# Mutating a minibinder against a DUF3783 domain-containing protein from Eubacteriales

Target sequence: MKETVLLFNIPLRESRLKIGKALLPLNVTVKAVESKYYMESIGYLAGYKEMPAAGGTYDGNELEGEMIVMAGIHSAKVDLVLAALRKAGIPKSCLKAILTDTNRFWSAPRLYEELKKEHDTMSGI

Starting binder: MSKEKREKAFALGMRTLAETLKEFEEAVAKNGGNLKENRKDYHKKLNEMFNYLRVRFLDNDDEEIYLELKKIAKRVFKAAWKEVKSQ

A model of the two together, with the target as the first chain:
């Protein structure tokens, strides 16, 4: 599997292009996920071949905010990816995750809710 | 930064460390004593933990919490790896 950055709910084309340009020197794959695919597991969207497609079309609500998932990124690159995202204009409020053995089975709405819960725990107290 | 926010952030990081360690232990159990596979899972899980800490704390300018949790994670995983090797 290639080092991949998945973009969720980043609707402006200019924003997606800025992200792509900022990440280009890092040789990572950038994939903007359309909301119709939000029922698929994050692992499937990241290109894990063992993950089956769910099939069908998601027609629920868009995520409440922006989300970015880093899959298979070497530890040496993670800080560079985060810095590049900031240079491309991604705010610190954007929820970000590393793909793990647990969350690779989750849908984008499920992952977003978990990240929001984490964020709210740190902020609400 | 309030002390309550720091305490809750630290608790979140420690919970995530415990979960990541549990995932490592489960992977070791599945590997059937294969040290090559155990070493692979050790590095994978430790790297996942470090990347989590970067994303949750370092990227949010919580460097002190990041460094503290990183130090603890190194110690915990080192002890876990020593246990695995002694089998």
């Amino acid at each position: 599997m290639k080092e991949t950055v998945l973009l969720f709910n980043i609707p402006l084309r200019e924003s997606r292009l800025k992200i792509g340009k900022a990440l280009l020197p890092l040789n990572v794959t950038v994939k903007a996920v359309e909301s119709k695919y939000y029922m698929e597991s994050i692992g499937y969207l990241a290109g894990y071949k063992e993950m089956p497609a769910a099939g069908g079309t998601y027609d629920g609500n868009e995520l409440e905010g922006e989300m970015i998932v880093m899959a298979g990124i070497h530890s040496a690159k993670v800080d560079l990816v985060l810095a590049a995202l900031r240079k491309a204009g991604i705010p610190k409020s954007c929820l970000k995750a590393i793909l793990t053995d647990t969350n690779r089975f989750w849908s984008a709405p499920r992952l977003y809710e978990e990240l929001k819960k984490e964020h709210d725990t740190m902020s609400g107290i | 930064m309030s002390k309550e926010k720091r305490e809750k952030a630290f608790a979140l990081g420690m919970r995530t460390l415990a979960e990541t360690l549990k995932e490592f232990e489960e992977a070791v159990a599945k590997n059937g004593g294969n040290l090559k596979e155990n070493r692979k899972d050790y590095h994978k899980k430790l790297n996942e933990m470090f990347n989590y800490l970067r994303v949750r704390f370092l990227d949010n300018d919580d460097e002190e919490i990041y460094l503290e949790l990183k130090k603890i994670a190194k110690r915990v995983f080192k002890a876990a790896w020593k246990e695995v090797k002694s089998q």

All structures and outcomes here are computed predictions, and none has been checked by experiment.

## 1. N51→A

In the binder's second helix, N51 hydrogen-bonds to target S75 and packs against target V78 and I98. With alanine there, predicted binding is stronger, and this variant becomes the template. A51 sits against S75 and I98, while binder N47 takes up hydrogen bonds to S75 and binder R56 loses one to the target's K96 backbone. The smaller side chain may let the helix settle more comfortably.

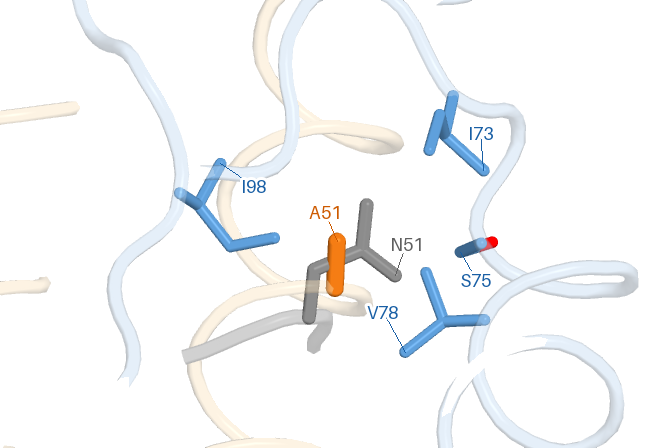
N51→A near target S75, V78 and I98, with the old side chain gray, the new one orange and target residues blue. Each close-up shows one of several predicted models, with close polar atoms joined by dashes; the discussion ignores those that don't recur across predictions.

## 2. R56→E

Binder R56, in the same helix, forms a salt bridge with target E118. Reversing its charge makes predicted binding far weaker. No reliable pose emerges, so the new contacts are unknown, but repulsion between two carboxylates is a likely cause. R56 stays.

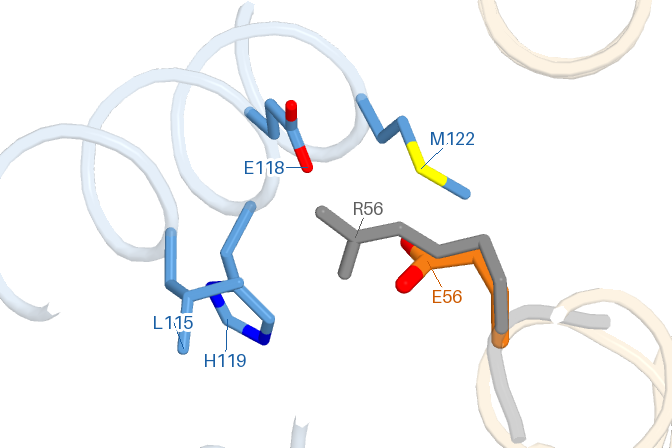
R56→E with target L115, E118, H119 and M122.

## 3. K5→L

K5, early in the binder's first helix, only grazes target M122 and S123. Predicted binding is essentially unchanged, and the template keeps lysine. Leucine brushes target T121 and M122, and binder A9 gains contact with M122. Position 5 seems too peripheral to bury much hydrophobic surface.

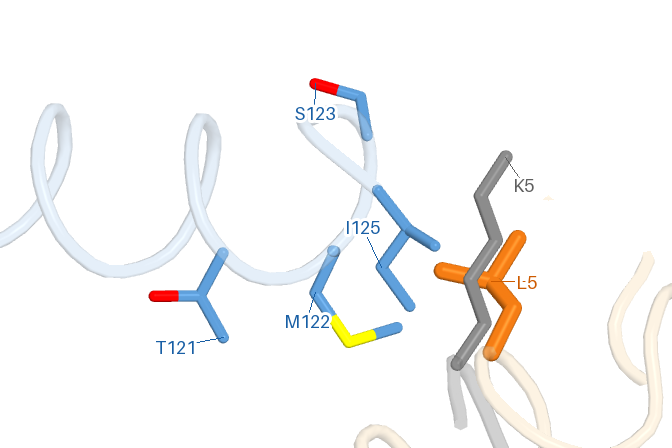
K5→L beside target T121, M122, S123 and I125.

## 4. D61→I

From a binder loop, D61 makes a salt bridge with target K92. Isoleucine gives weaker predicted binding and is dropped. It lies against target M122 instead, a nonpolar contact that apparently cannot repay the lost charge pair.

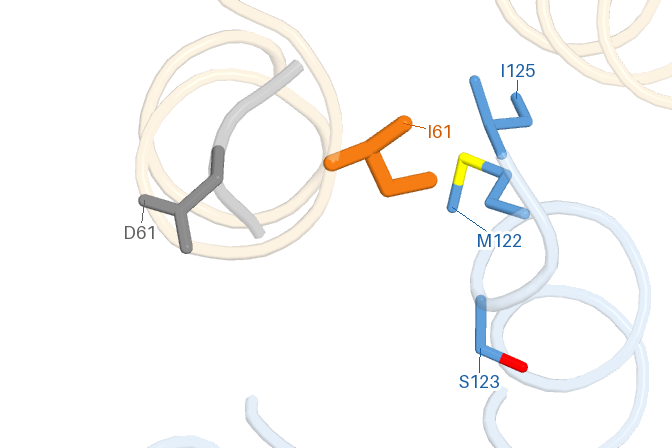
D61→I near target M122, S123 and I125, with the old binder superimposed on the new pose.

## 5. F50→L/R56→Q/F57→Y/D61→F

In the template, binder F50 skims target S75 and F57 rests on target M122, while binder R56 and D61 pair with target E118 and K92. Together the mutations weaken predicted binding, and none is kept.

L50 and Y57 behave much like their predecessors. Q56 hydrogen-bonds to the target's K96 backbone, and both Q56 and F61 touch M122. The loss of both salt bridges is a plausible cause, in line with variants 2 and 4, though the individual effects cannot be separated.

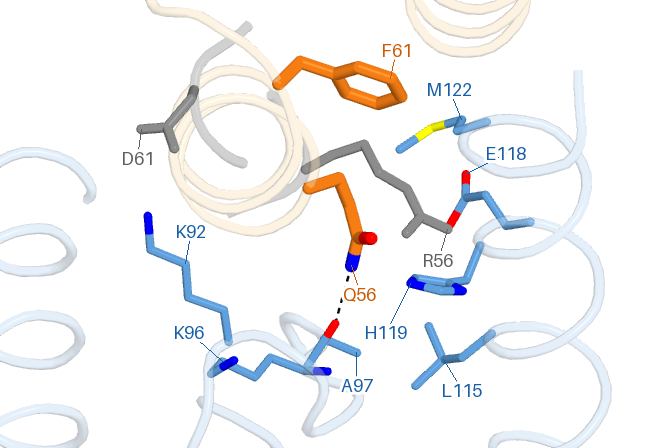
R56→Q and D61→F among target K92, K96, E118, H119 and M122.

## 6. N47→D

Binder N47, in the second helix, lies against target H74 and S75 and hydrogen-bonds to the backbone and side chain of S75. Predicted binding strengthens with aspartate, which enters the template. D47 keeps these contacts, and binder R56 regains its bond to the target's K96 backbone. S75 begins a target helix, where exposed backbone NH groups may favor a charged acceptor over a neutral amide.

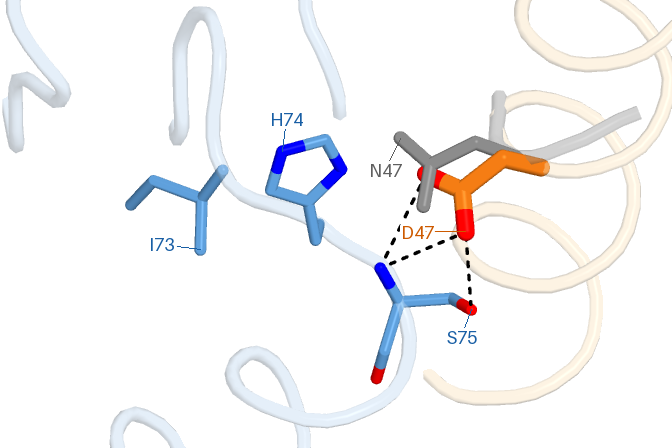
N47→D next to target I73, H74 and S75.

## 7. N60→L

At the end of the binder's second helix, N60 makes only glancing contact with target K92 and M122. The mutation leaves predicted binding about level and is not adopted. L60 packs against K92 and binder D59 adds a backbone hydrogen bond to it, but these contacts may be too exposed to matter.

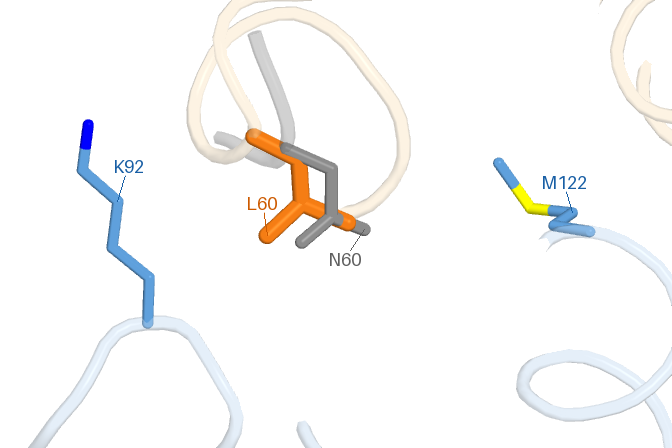
N60→L with target K92 and M122.

## 8. R54→K

Binder R54, in the second helix, forms a salt bridge with target D79 and a hydrogen bond to the target's S75 backbone. Lysine yields stronger predicted binding and is carried forward. It preserves both interactions and also packs against target V78. Its slimmer tip may fit this target helix better while supplying the same charge.

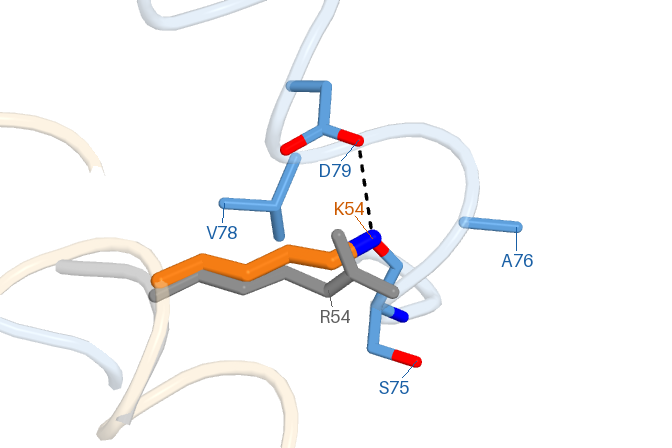
R54→K alongside target S75, A76, V78 and D79.

## 9. V55→F

The neighboring binder residue, V55, rests on M70, K96 and I98 in the target's strands. Predicted binding is much weaker with phenylalanine, so valine remains. The ring keeps those partners and also reaches target V78, L82 and A97. Despite the wider contact, it is probably too bulky and disturbs the seating of the helix.

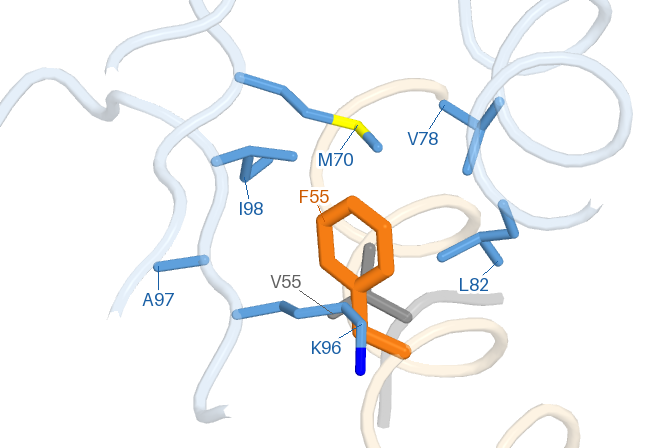
V55→F amid target M70, V78, L82, K96, A97 and I98.

## 10. K44→R

Earlier in the second helix, binder K44 makes a salt bridge with D101 in a target loop. Predicted binding comes out stronger, and arginine joins the template. R44 makes the same bridge, so the contacts alone do not explain the gain. Its guanidinium group may engage the carboxylate with better geometry.

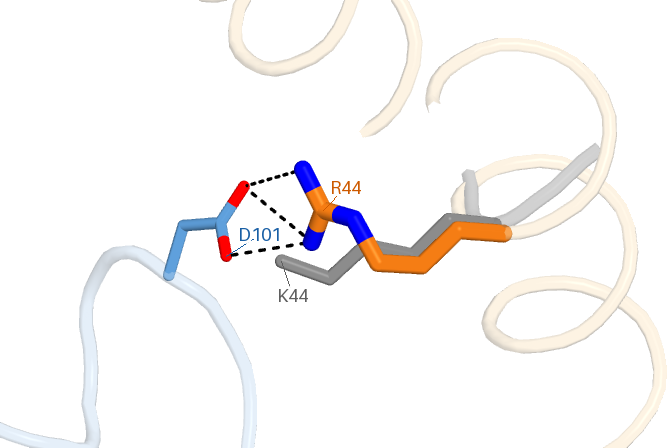
K44→R with target D101.

## 11. N60→R

Binder N60 now just brushes target K92. Arginine makes no real difference to predicted binding, and asparagine stays. R60 hydrogen-bonds to the target's K92 backbone and to H119. As with leucine, added contacts at this position bring no benefit, perhaps because it lies at the solvent-exposed rim.

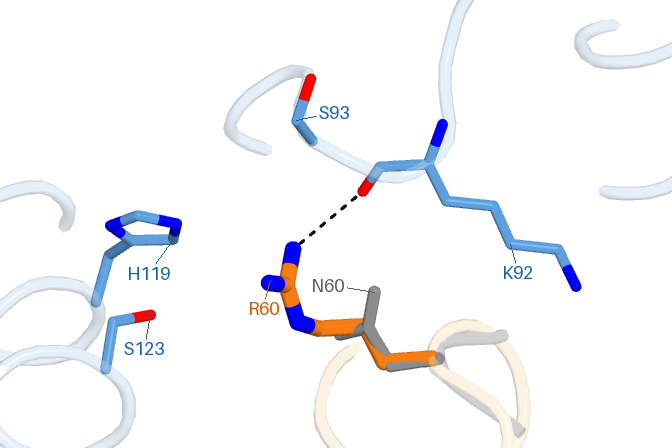
R60 replacing N60 near target K92, S93, H119 and S123.

## 12. K5→L

In the current template, binder K5 has only a faint contact with target M122. Predicted binding again holds steady, and the mutation is set aside. Leucine now lies against target G124, near the end of the chain, which probably offers little shelter for a hydrophobic group.

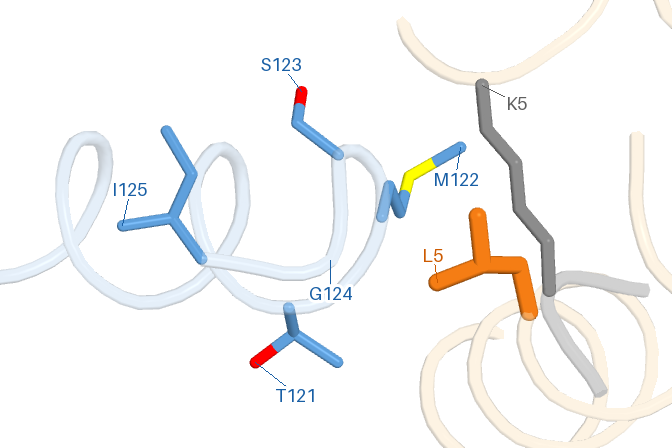
K5→L beside target residues T121 through I125.

## 13. K45→L

Binder K45 shares target D101 with binder R44, forming its own salt bridge from the second helix. Predicted binding is about the same with leucine, and the template is unchanged. L45 hardly reaches D101, while binder E48 gains contact with target T100. The lost bridge appears dispensable, possibly because R44 already satisfies the carboxylate.

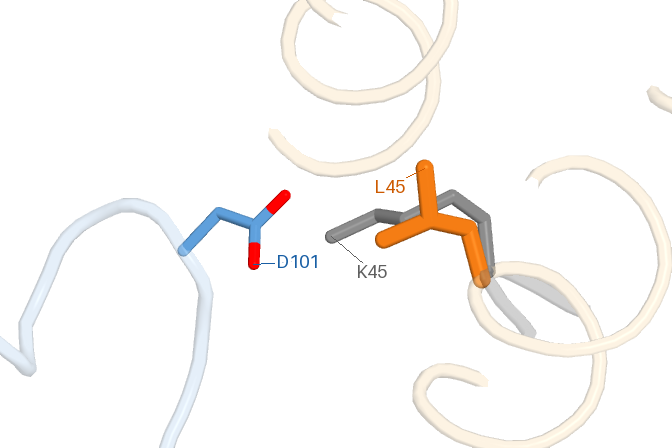
K45→L with target D101.

## 14. A51→I

Binder A51 sits against target S75 and I98. Isoleucine leaves predicted binding far weaker and is discarded. It adds contact with target V78, but binder D47 loses its packing against target H74. Alanine has now outperformed both asparagine and isoleucine, suggesting there is little room here.

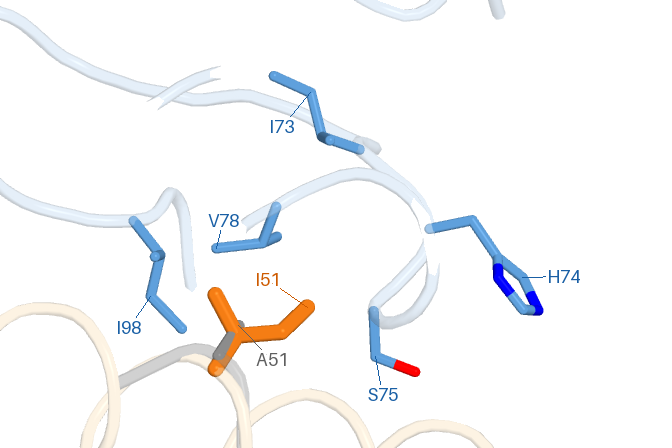
A51→I among target I73, H74, S75, V78 and I98.

## 15. K5→L/L12→I/T16→Q/K45→L

In the binder's first helix, K5 grazes target M122, L12 packs against target E118 and M122, and T16 has no consistent target partner. Binder K45 pairs with target D101. The combination gives stronger predicted binding and becomes the template.

I12 extends its packing to target T121, and binder E19 gains a hydrogen bond to target T102. L5 and L45 remain marginal, and Q16 still lacks a steady partner. The first helix may sit better overall. K5→L and K45→L were each neutral alone, but no single mutation can be credited.

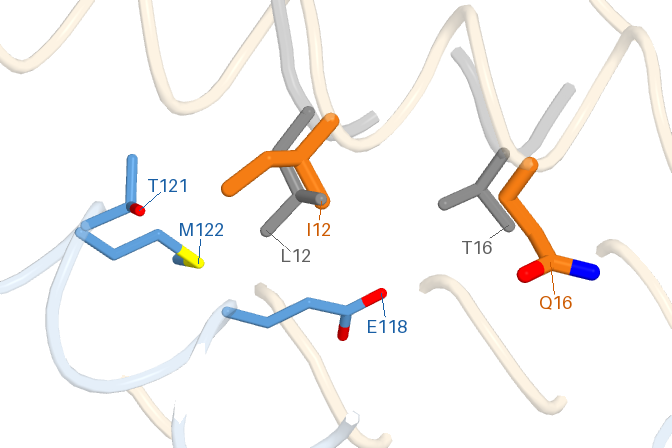
L12→I and T16→Q with target E118, T121 and M122.

## 16. R44→Y

Binder R44 holds the remaining salt bridge to target D101. With tyrosine, predicted binding is weaker, so arginine is retained. Y44 finds no lasting target contact, and binder R56 loses its packing against target M122. The likely cost is leaving D101 without a positive partner.

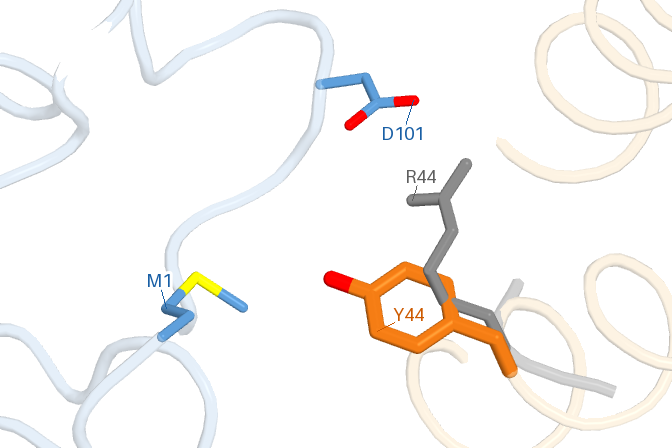
R44→Y with target M1 and D101.

## The final design and what the target favors

The best design is variant 15, which carries K5→L/L12→I/T16→Q/K44→R/K45→L/N47→D/N51→A/R54→K. Its predicted binding is far stronger than that of the starting binder, and its interface is modelled with confidence.

Final binder: MSKELREKAFAIGMRQLAETLKEFEEAVAKNGGNLKENRKDYHRLLDEMFAYLKVRFLDNDDEEIYLELKKIAKRVFKAAWKEVKSQ

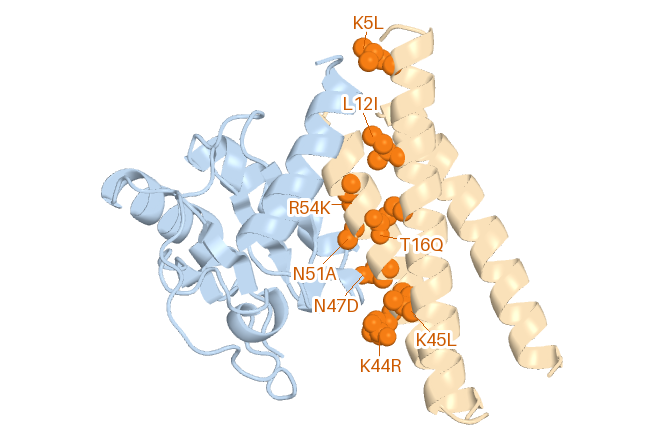
The final complex, with the target pale blue, the binder pale orange and side chains that differ from the start shown as orange spheres.

The predictions favor a second helix with compact side chains at its center: alanine at binder position 51 against target S75 and I98, and valine at 55 against target M70, K96 and I98. Around these they favor matched charges, with arginine at binder 44 for target D101, lysine at 54 for D79, arginine at 56 for E118 and aspartate at 61 for K92. Aspartate at binder 47 suits the start of the target helix at S75.

Binder D59 also pairs with target R86 and K96, binder A9, I12 and F57 cover target M122, and binder E19 and E23 hydrogen-bond to target T102, though none of these was tested individually. Binder positions 5, 45 and 60 tolerate the substitutions tried.

The predictions disfavor extra bulk at binder 51 or 55, a negative charge at 56, and uncharged replacements at 44 or 61.